# Shaping a nanobody against a bacterial DUF1844 protein

The target, a DUF1844 domain-containing protein: MTDQPTTIDFSTFIFSLGSSALIYLGATPNPQTQKMEKNLDAARQNIEILDLLKEKTKGNLTEDEQKLMDNLLHSLRMNYVEAKNKEETKK

The starting nanobody: QVQLQESGGGLVQAGGSLRLSCTTSGFTDFIYSLSWFRQAPGEEREFVGAIRLLRGTTDYADSVKGRFTISRDNAKNTFYLQMNSLKTEDTAVYYCAAILTPYLSPSRPEEAQYWGQGTQVTVSS

A model of the two together, with the target as the first chain:
């Protein structure tokens, strides 16, 4: 059984920001409330926080941390554009 | 929106081997951990093993340690459970389950966010 507590590190921190952005994109329900909490402004804010962290940590990330940061930002940006396009085409 | 699909179950003789697959779709880059559970008739779902994706670490229930191995394909959309040295007590429906939120426990079925439909494994003596 794996009951070891999750350590707080930079990778887990940025992963949790990505998970929050995914919820605000309306891609998955909030696991605590089980409700869809779509809010594209909040999703964009989380993506901008990740961008800021990437800039402030430039040259200071491990290879694995850098790969995770880049993958999360790429995936979130793509999902944000798709969500924004759906909102516009509804009109 | 995450979808999980198990496959590869079947009938196998004791001592044999079988490999299960769990194919993931929808937001697969956001999967934090992927677990395997099993359920025999009249029993609760039992943790088998899990992989945490940030570091690729795996953990297994004591009853399967050394016999079962979890891995992921190169395309990163399929997870495998390799089951070796199978015993009749391994007979169960096997489920994969996913967690996208850090800090949830992969060994607790009540914390899993997404489930597959299950695949039957039957080990005959």
């Amino acid at each position: 059984m794996t009951d070891q507590p999750t350590t707080i590190d930079f990778s887990t921190f940025i992963f949790s920001l990505g998970s929050s952005a995914l919820i605000y994109l309306g891609a998955t329900p909030n696991p605590q409330t089980q409700k869809m909490e779509k809010n594209l402004d909040a999703a964009r804010q989380n993506i901008e926080i990740l961008d800021l962290l990437k800039e402030k940590t430039k040259g200071n990330l491990t290879e694995d941390e850098q790969k995770l940061m880049d993958n999360l930002l790429h995936s979130l940006r793509m999902n944000y554009v798709e969500a924004k396009n759906k909102e516009e085409t509804k009109k | 929106q995450v979808q999980l699909q198990e496959s590869g179950g079947g009938l196998v003789q004791a001592g044999g081997s079988l490999r299960l697959s769990c194919t993931t779709s929808g937001f697969t880059d956001f999967i934090y951990s992927l677990s395997w559970f099993r359920q025999a008739p009249g029993e609760e779902r039992e943790f088998v093993g899990a992989i945490r994706l940030l570091r690729g670490t795996t953990d297994y229930a004591d009853s399967v340690k050394g016999r079962f191995t979890i891995s992921r394909d190169n395309a990163k959309n399929t997870f495998y459970l390799q089951m070796n040295s199978l015993k009749t007590e391994d007979t169960a429906v096997y489920y994969c389950a996913a967690i996208l939120t850090p800090y949830l426990s992969p060994s607790r079925p009540e914390e899993a966010q997404y489930w597959g439909q299950g695949t039957q494994v039957t080990v005959s003596s």

The site combines a helical surface with the target's N-terminal tail and a loop around target T28 and P31. From the nanobody's binding loops, F27 and F30 (CDR1) meet target L22, while Y32 (CDR1), L54 (CDR2) and P102 (CDR3) gather around target F15. Nanobody R55 forms a salt bridge with target D9.

All structures and binding changes here are computed, and none is confirmed by measurement. Numbering is sequential along each chain, and residues belong to the nanobody unless marked as the target's.

## The tail and the helical surface

Does the L54E + D59N + Y103H + S107E variant hold the target more tightly?

Result: Seemingly not; its predicted grip loosens. L54 originally lies against target S11, F15 and L68, Y103 meets target T6 and T12, and S107 hydrogen-bonds to target D3. The variant cannot be placed reliably, but glutamate plausibly suits neither a greasy patch nor an acidic neighbor.

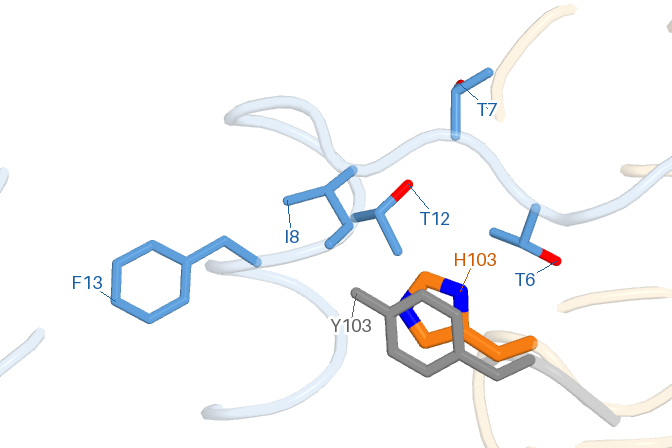
Y103H on the earlier pose near target T6 and T12, with the old side chain gray, the new one orange and target residues blue. The close-ups each come from a single predicted structure, whose polar contacts are dashed; the discussion ignores those that don't recur across predictions.

Would dropping D29L mean missing a better binder?

Result: Yes; it is predicted to bind better and joins the working design. Position 29 trades a hydrogen bond to target S75 for packing against target N71, and L104 gains contact with target P31. The added packing may outweigh the lost bond.

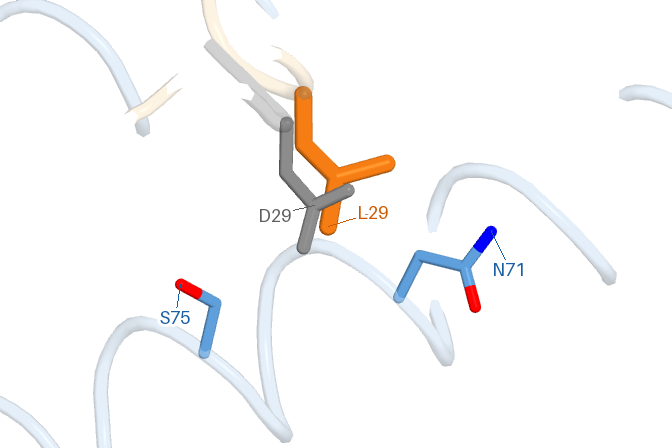
D29L beside target N71 and S75.

Could L29E + T101V + Y103F + S105P weaken the interaction?

Result: Yes, the predicted weakening is large. In the working design, L29 rests against target N71 and S105 hydrogen-bonds to target D3. Proline cannot donate a hydrogen bond and restricts the backbone, but with four swaps and no trustworthy structure, the cause stays open.

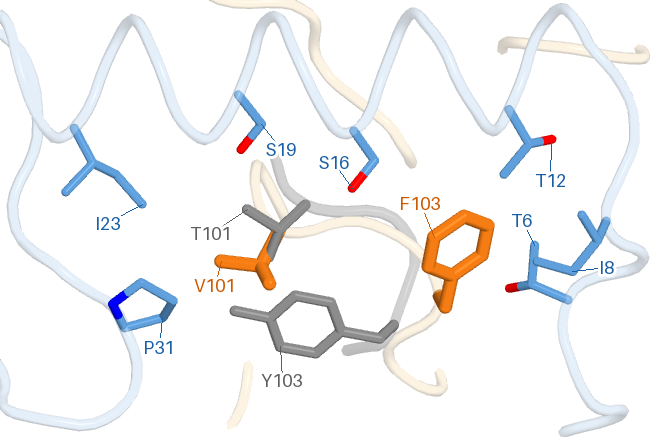
Y103F and T101V overlaid on the earlier pose, near target T6, I8, S19 and P31.

Does L29H + F30V + I31W + Y114L grip the target more firmly?

Result: Seemingly not; modelled binding falls sharply, and no clear pose emerges. F30 normally sits among target G18, L22, L72, S75 and L76, a leucine-rich space that valine probably underfills. Leucine at 114 also lacks a polar side chain to replace tyrosine's hydrogen bond to target T28.

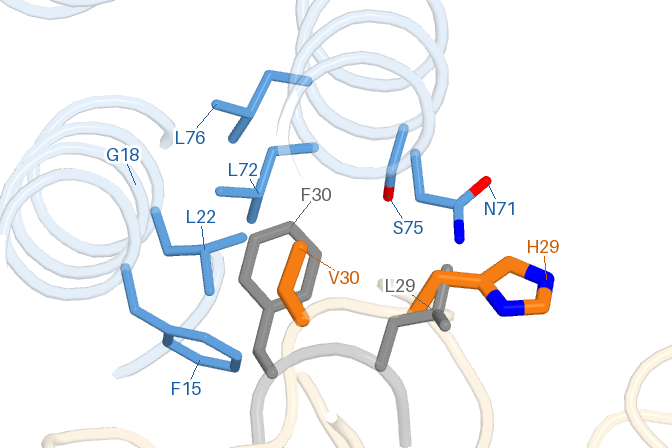
F30V and L29H with target L22, N71, L72, S75 and L76.

Would leaving out P106V sacrifice a better binder?

Result: No, it is expected to bind about the same, so proline stays. A faint contact with target D3 disappears, while R52 gains a hydrogen bond to the backbone of target Q4.

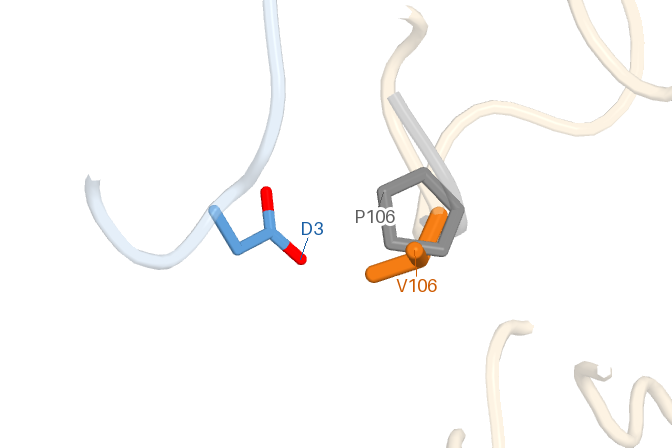
P106V with target D3.

Could F30V + Y32V + P102H + S107N undermine binding?

Result: Yes, severely, according to the prediction. Besides shrinking F30, the variant removes the Y32 ring that meets target F15. It also replaces P102, which nestles against target T12, F15 and S16. Its own placement is uncertain, but losing these close-fitting rings probably spoils the match to the helices.

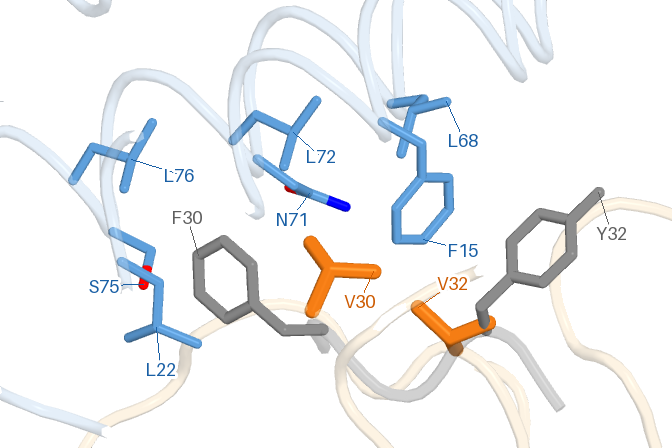
F30V and Y32V with target F15, L22, L72 and L76.

## The target's loops and the edge of the helices

Does L53V + Y103F + S105R + Y114H hold on more tightly?

Result: Seemingly yes; predicted binding improves, and all four swaps enter the working design. Y103 only grazes target P31 and Q32, whereas F103 settles against target T6 and I8, which may suit a ring without a hydroxyl. R105 lies against the acidic target D3, replacing serine's hydrogen bond. H114 keeps the hydrogen bond to target T28 and adds packing there, while neighboring Q113 now touches target P29 and bonds to its backbone. Position 53 makes no lasting contact either way, and no single swap can take the credit.

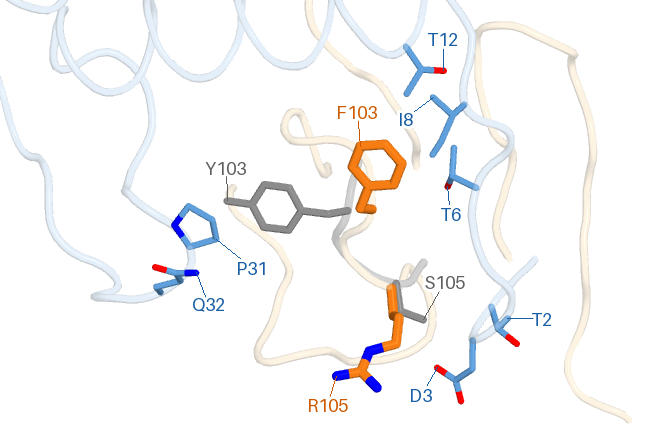
Y103F and S105R with target D3, T6, I8, P31 and Q32.

Would setting aside L29R + E110D mean overlooking a better binder?

Result: No, drop it; computed binding declines steeply. L29 at this point only brushes target F15, N71 and L72, as E110 does target Q34. Such light contacts do not explain the loss, and the variant has no dependable pose. A long, positive arginine may fit poorly beside the helices.

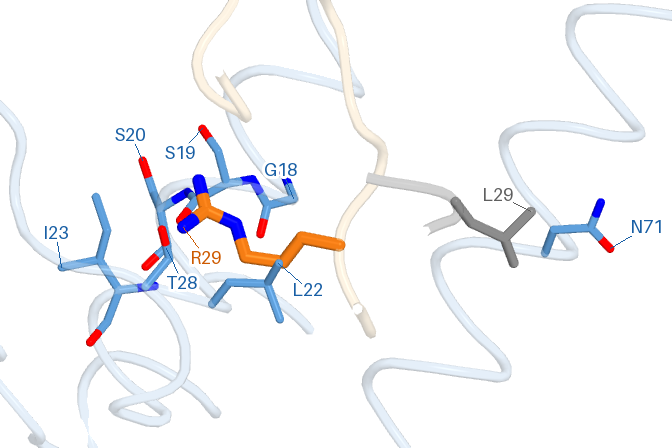
L29R overlaid on the earlier pose, with target S19, L22, I23 and N71.

Could P106V weaken the interaction now that R105 is its neighbor?

Result: Unlikely; predicted binding stays similar, and the swap is not kept. Proline's packing against target T2 gives way to a hydrogen bond from the V106 backbone to target D3. The E110 backbone also bonds to target Q34, and the changes apparently balance out.

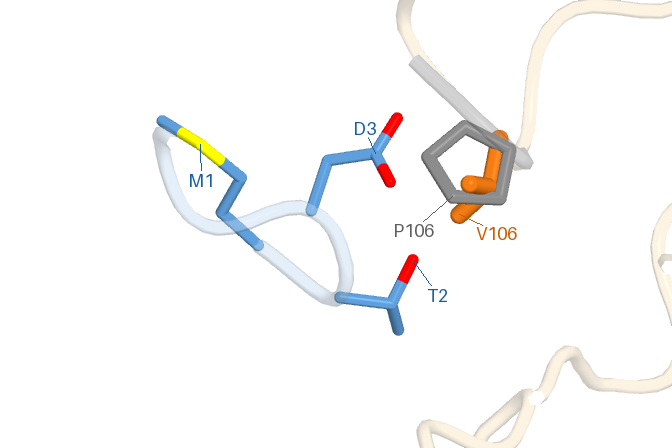
P106V with target M1, T2 and D3.

Does I51T + T101N tighten the nanobody's hold?

Result: Seemingly not; its modelled hold is far weaker, with no convincing placement. T101 hydrogen-bonds to target S19 and rests against target P31, a double role that asparagine, lacking threonine's methyl group, may not fill. I51 has no stable target contact, so any harm there may act through the nanobody's fold.

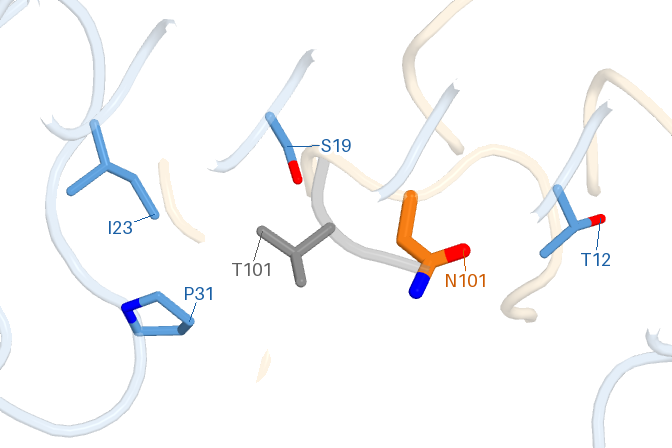
T101N overlaid on the earlier pose, near target S19, I23 and P31.

Would discarding E111I cost a better binder?

Result: Yes, keep it; predicted binding improves, and it joins the working design. Glutamate makes no lasting contact, and isoleucine only skims target P31 and Q34. However, the backbones of E110 and A112 both gain hydrogen bonds to target Q34, and L29 packs against target L72. The uncharged, branched residue may help by positioning its neighbors.

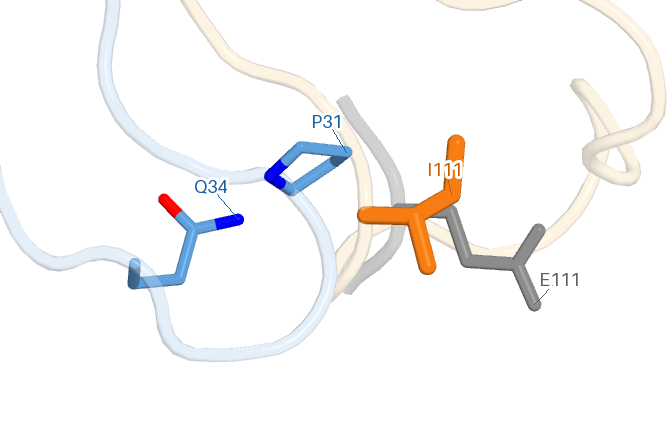
E111I near target P31 and Q34.

## The leucine patch and the tail's acidic residues

Could L29I + F30Y + R55F + F103L weaken the interaction?

Result: Yes, it is predicted to do so greatly. Phenylalanine cannot reproduce the salt bridge from R55 to target D9, and tyrosine at 30 would bring a hydroxyl among the target's leucines. The ring lying against target T6, I8 and T12 goes too. Any of these could matter, and no reliable structure separates them.

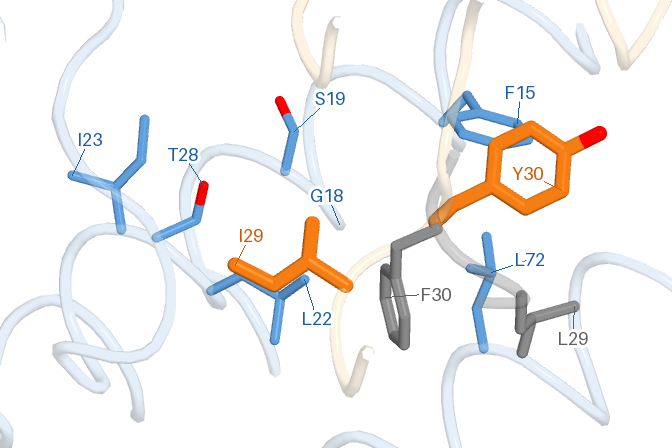
F30Y and L29I overlaid on the earlier pose, with target F15, G18, L22 and L72.

With I111 in place, does P106V give a tighter grip?

Result: Seemingly not; the computed grip stays similar, and proline remains. The V106 backbone, R52 and R105 gain polar contacts with target D3, and Y32 bonds to target T6, while D59 loses its bond to the backbone of target D3. Extra contacts need not add up to a gain.

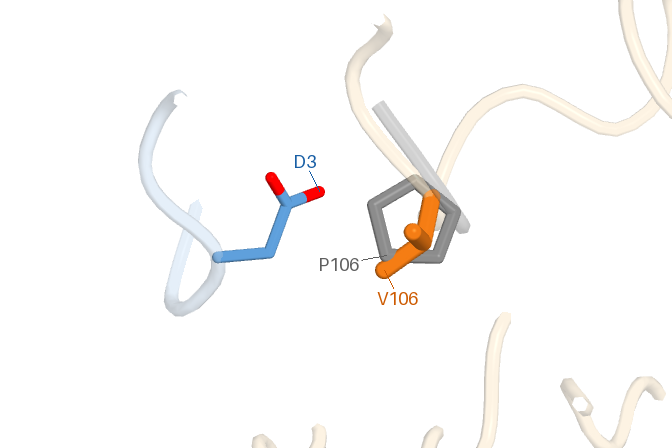
P106V beside target D3.

Would passing over L29E + S33A mean missing a better binder?

Result: Yes; the pair is expected to bind better and is carried forward. Position 29 leaves target N71 and L72 to both hydrogen-bond with and pack against target S75. Glutamate, longer than the original aspartate, may offer polar bonding and packing together. R105 gains contacts with target M1 and the backbone of target D3. D59 loses a hydrogen bond to target D3 but also escapes its like charge, and Y32 loses contact with target T12. Position 33 has no steady target contact, though an indirect contribution is possible.

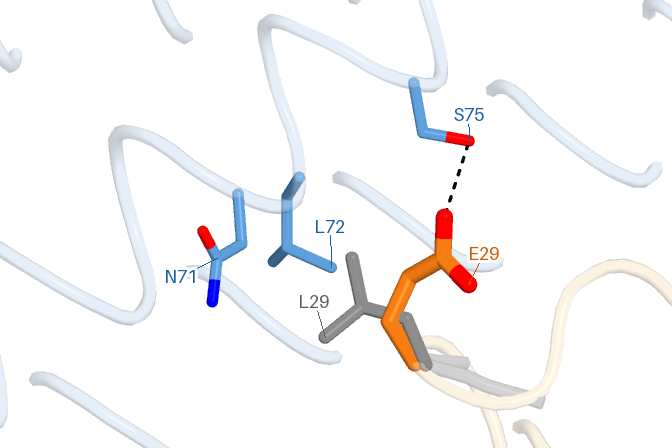
L29E with target N71, L72 and S75.

Could R55Y + F103V + R105Y + I111Q loosen the complex?

Result: Yes, predicted binding is much weaker. R55 and R105 form salt bridges with target D9 and D3 respectively, and tyrosine supplies no positive charge. Valine also offers less surface than F103 to target T6 and T12. The pose is unresolved, but a poorer hold on the tail is a reasonable inference.

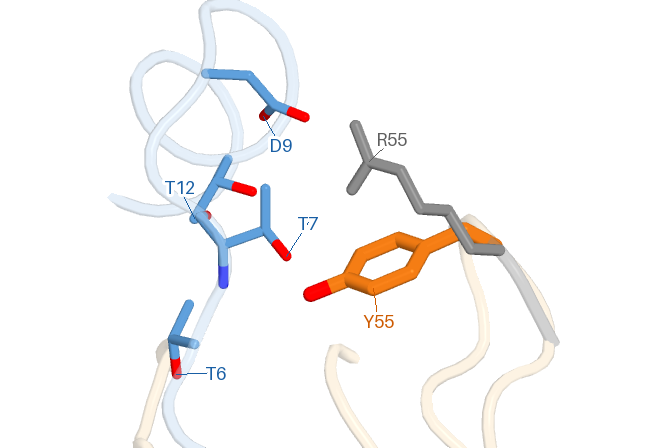
R55Y overlaid on the earlier pose, near target T6, T7, D9 and T12.

Does F30W + T101V + P102H + H114W hold the target more tightly?

Result: Seemingly not; its predicted grip loosens greatly, leaving no credible pose. Larger rings replace F30 among the target's leucines, P102 beside target F15, and H114 at target T28, so crowding is plausible. T101, which lies against target P31, also loses its hydroxyl.

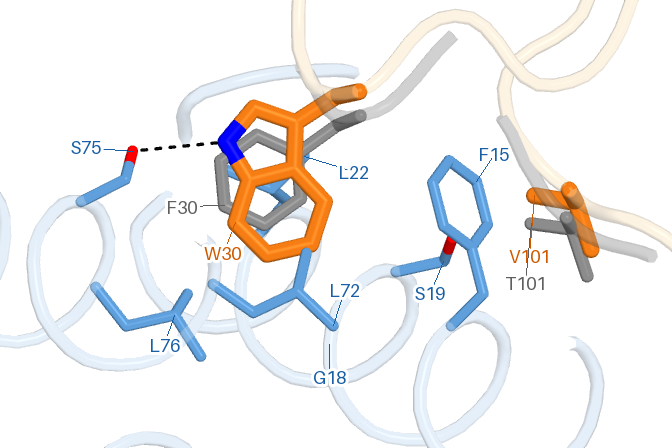
F30W and T101V with target G18, S19, L22, L72 and L76.

## The whole interface

The best design carries D29E + S33A + L53V + Y103F + S105R + E111I + Y114H and is predicted to bind far better than the start, with a confidently modelled interface.

Its sequence: QVQLQESGGGLVQAGGSLRLSCTTSGFTEFIYALSWFRQAPGEEREFVGAIRVLRGTTDYADSVKGRFTISRDNAKNTFYLQMNSLKTEDTAVYYCAAILTPFLRPSRPEIAQHWGQGTQVTVSS

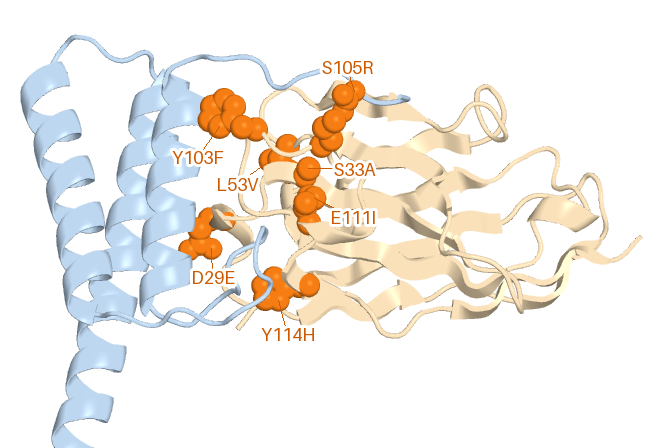
The final complex, with the target pale blue, the nanobody pale orange and side chains that differ from the start as orange spheres.

On the helices, the predictions favor close-fitting, largely nonpolar side chains: F27 and F30 around target L22, and Y32, L54 and P102 around target F15. At the edge, leucine at 29 improves on aspartate, and glutamate reaching target S75 does better still when paired with A33.

Along the tail, they favor arginines at 55 and 105 facing target D9 and D3, with F103 against target T6 and nearby T12. Along the target's loop, they favor T101 at target P31, a hydrogen-bonding ring at 114 for target T28, and isoleucine over glutamate at 111, flanked by backbone bonds to target Q34.

They argue against resizing F30, replacing T101 or P102, putting a charge at 54 or arginine at 29, and removing the salt-bridging arginines. Each of these cautions comes from combined swaps, so none is established alone.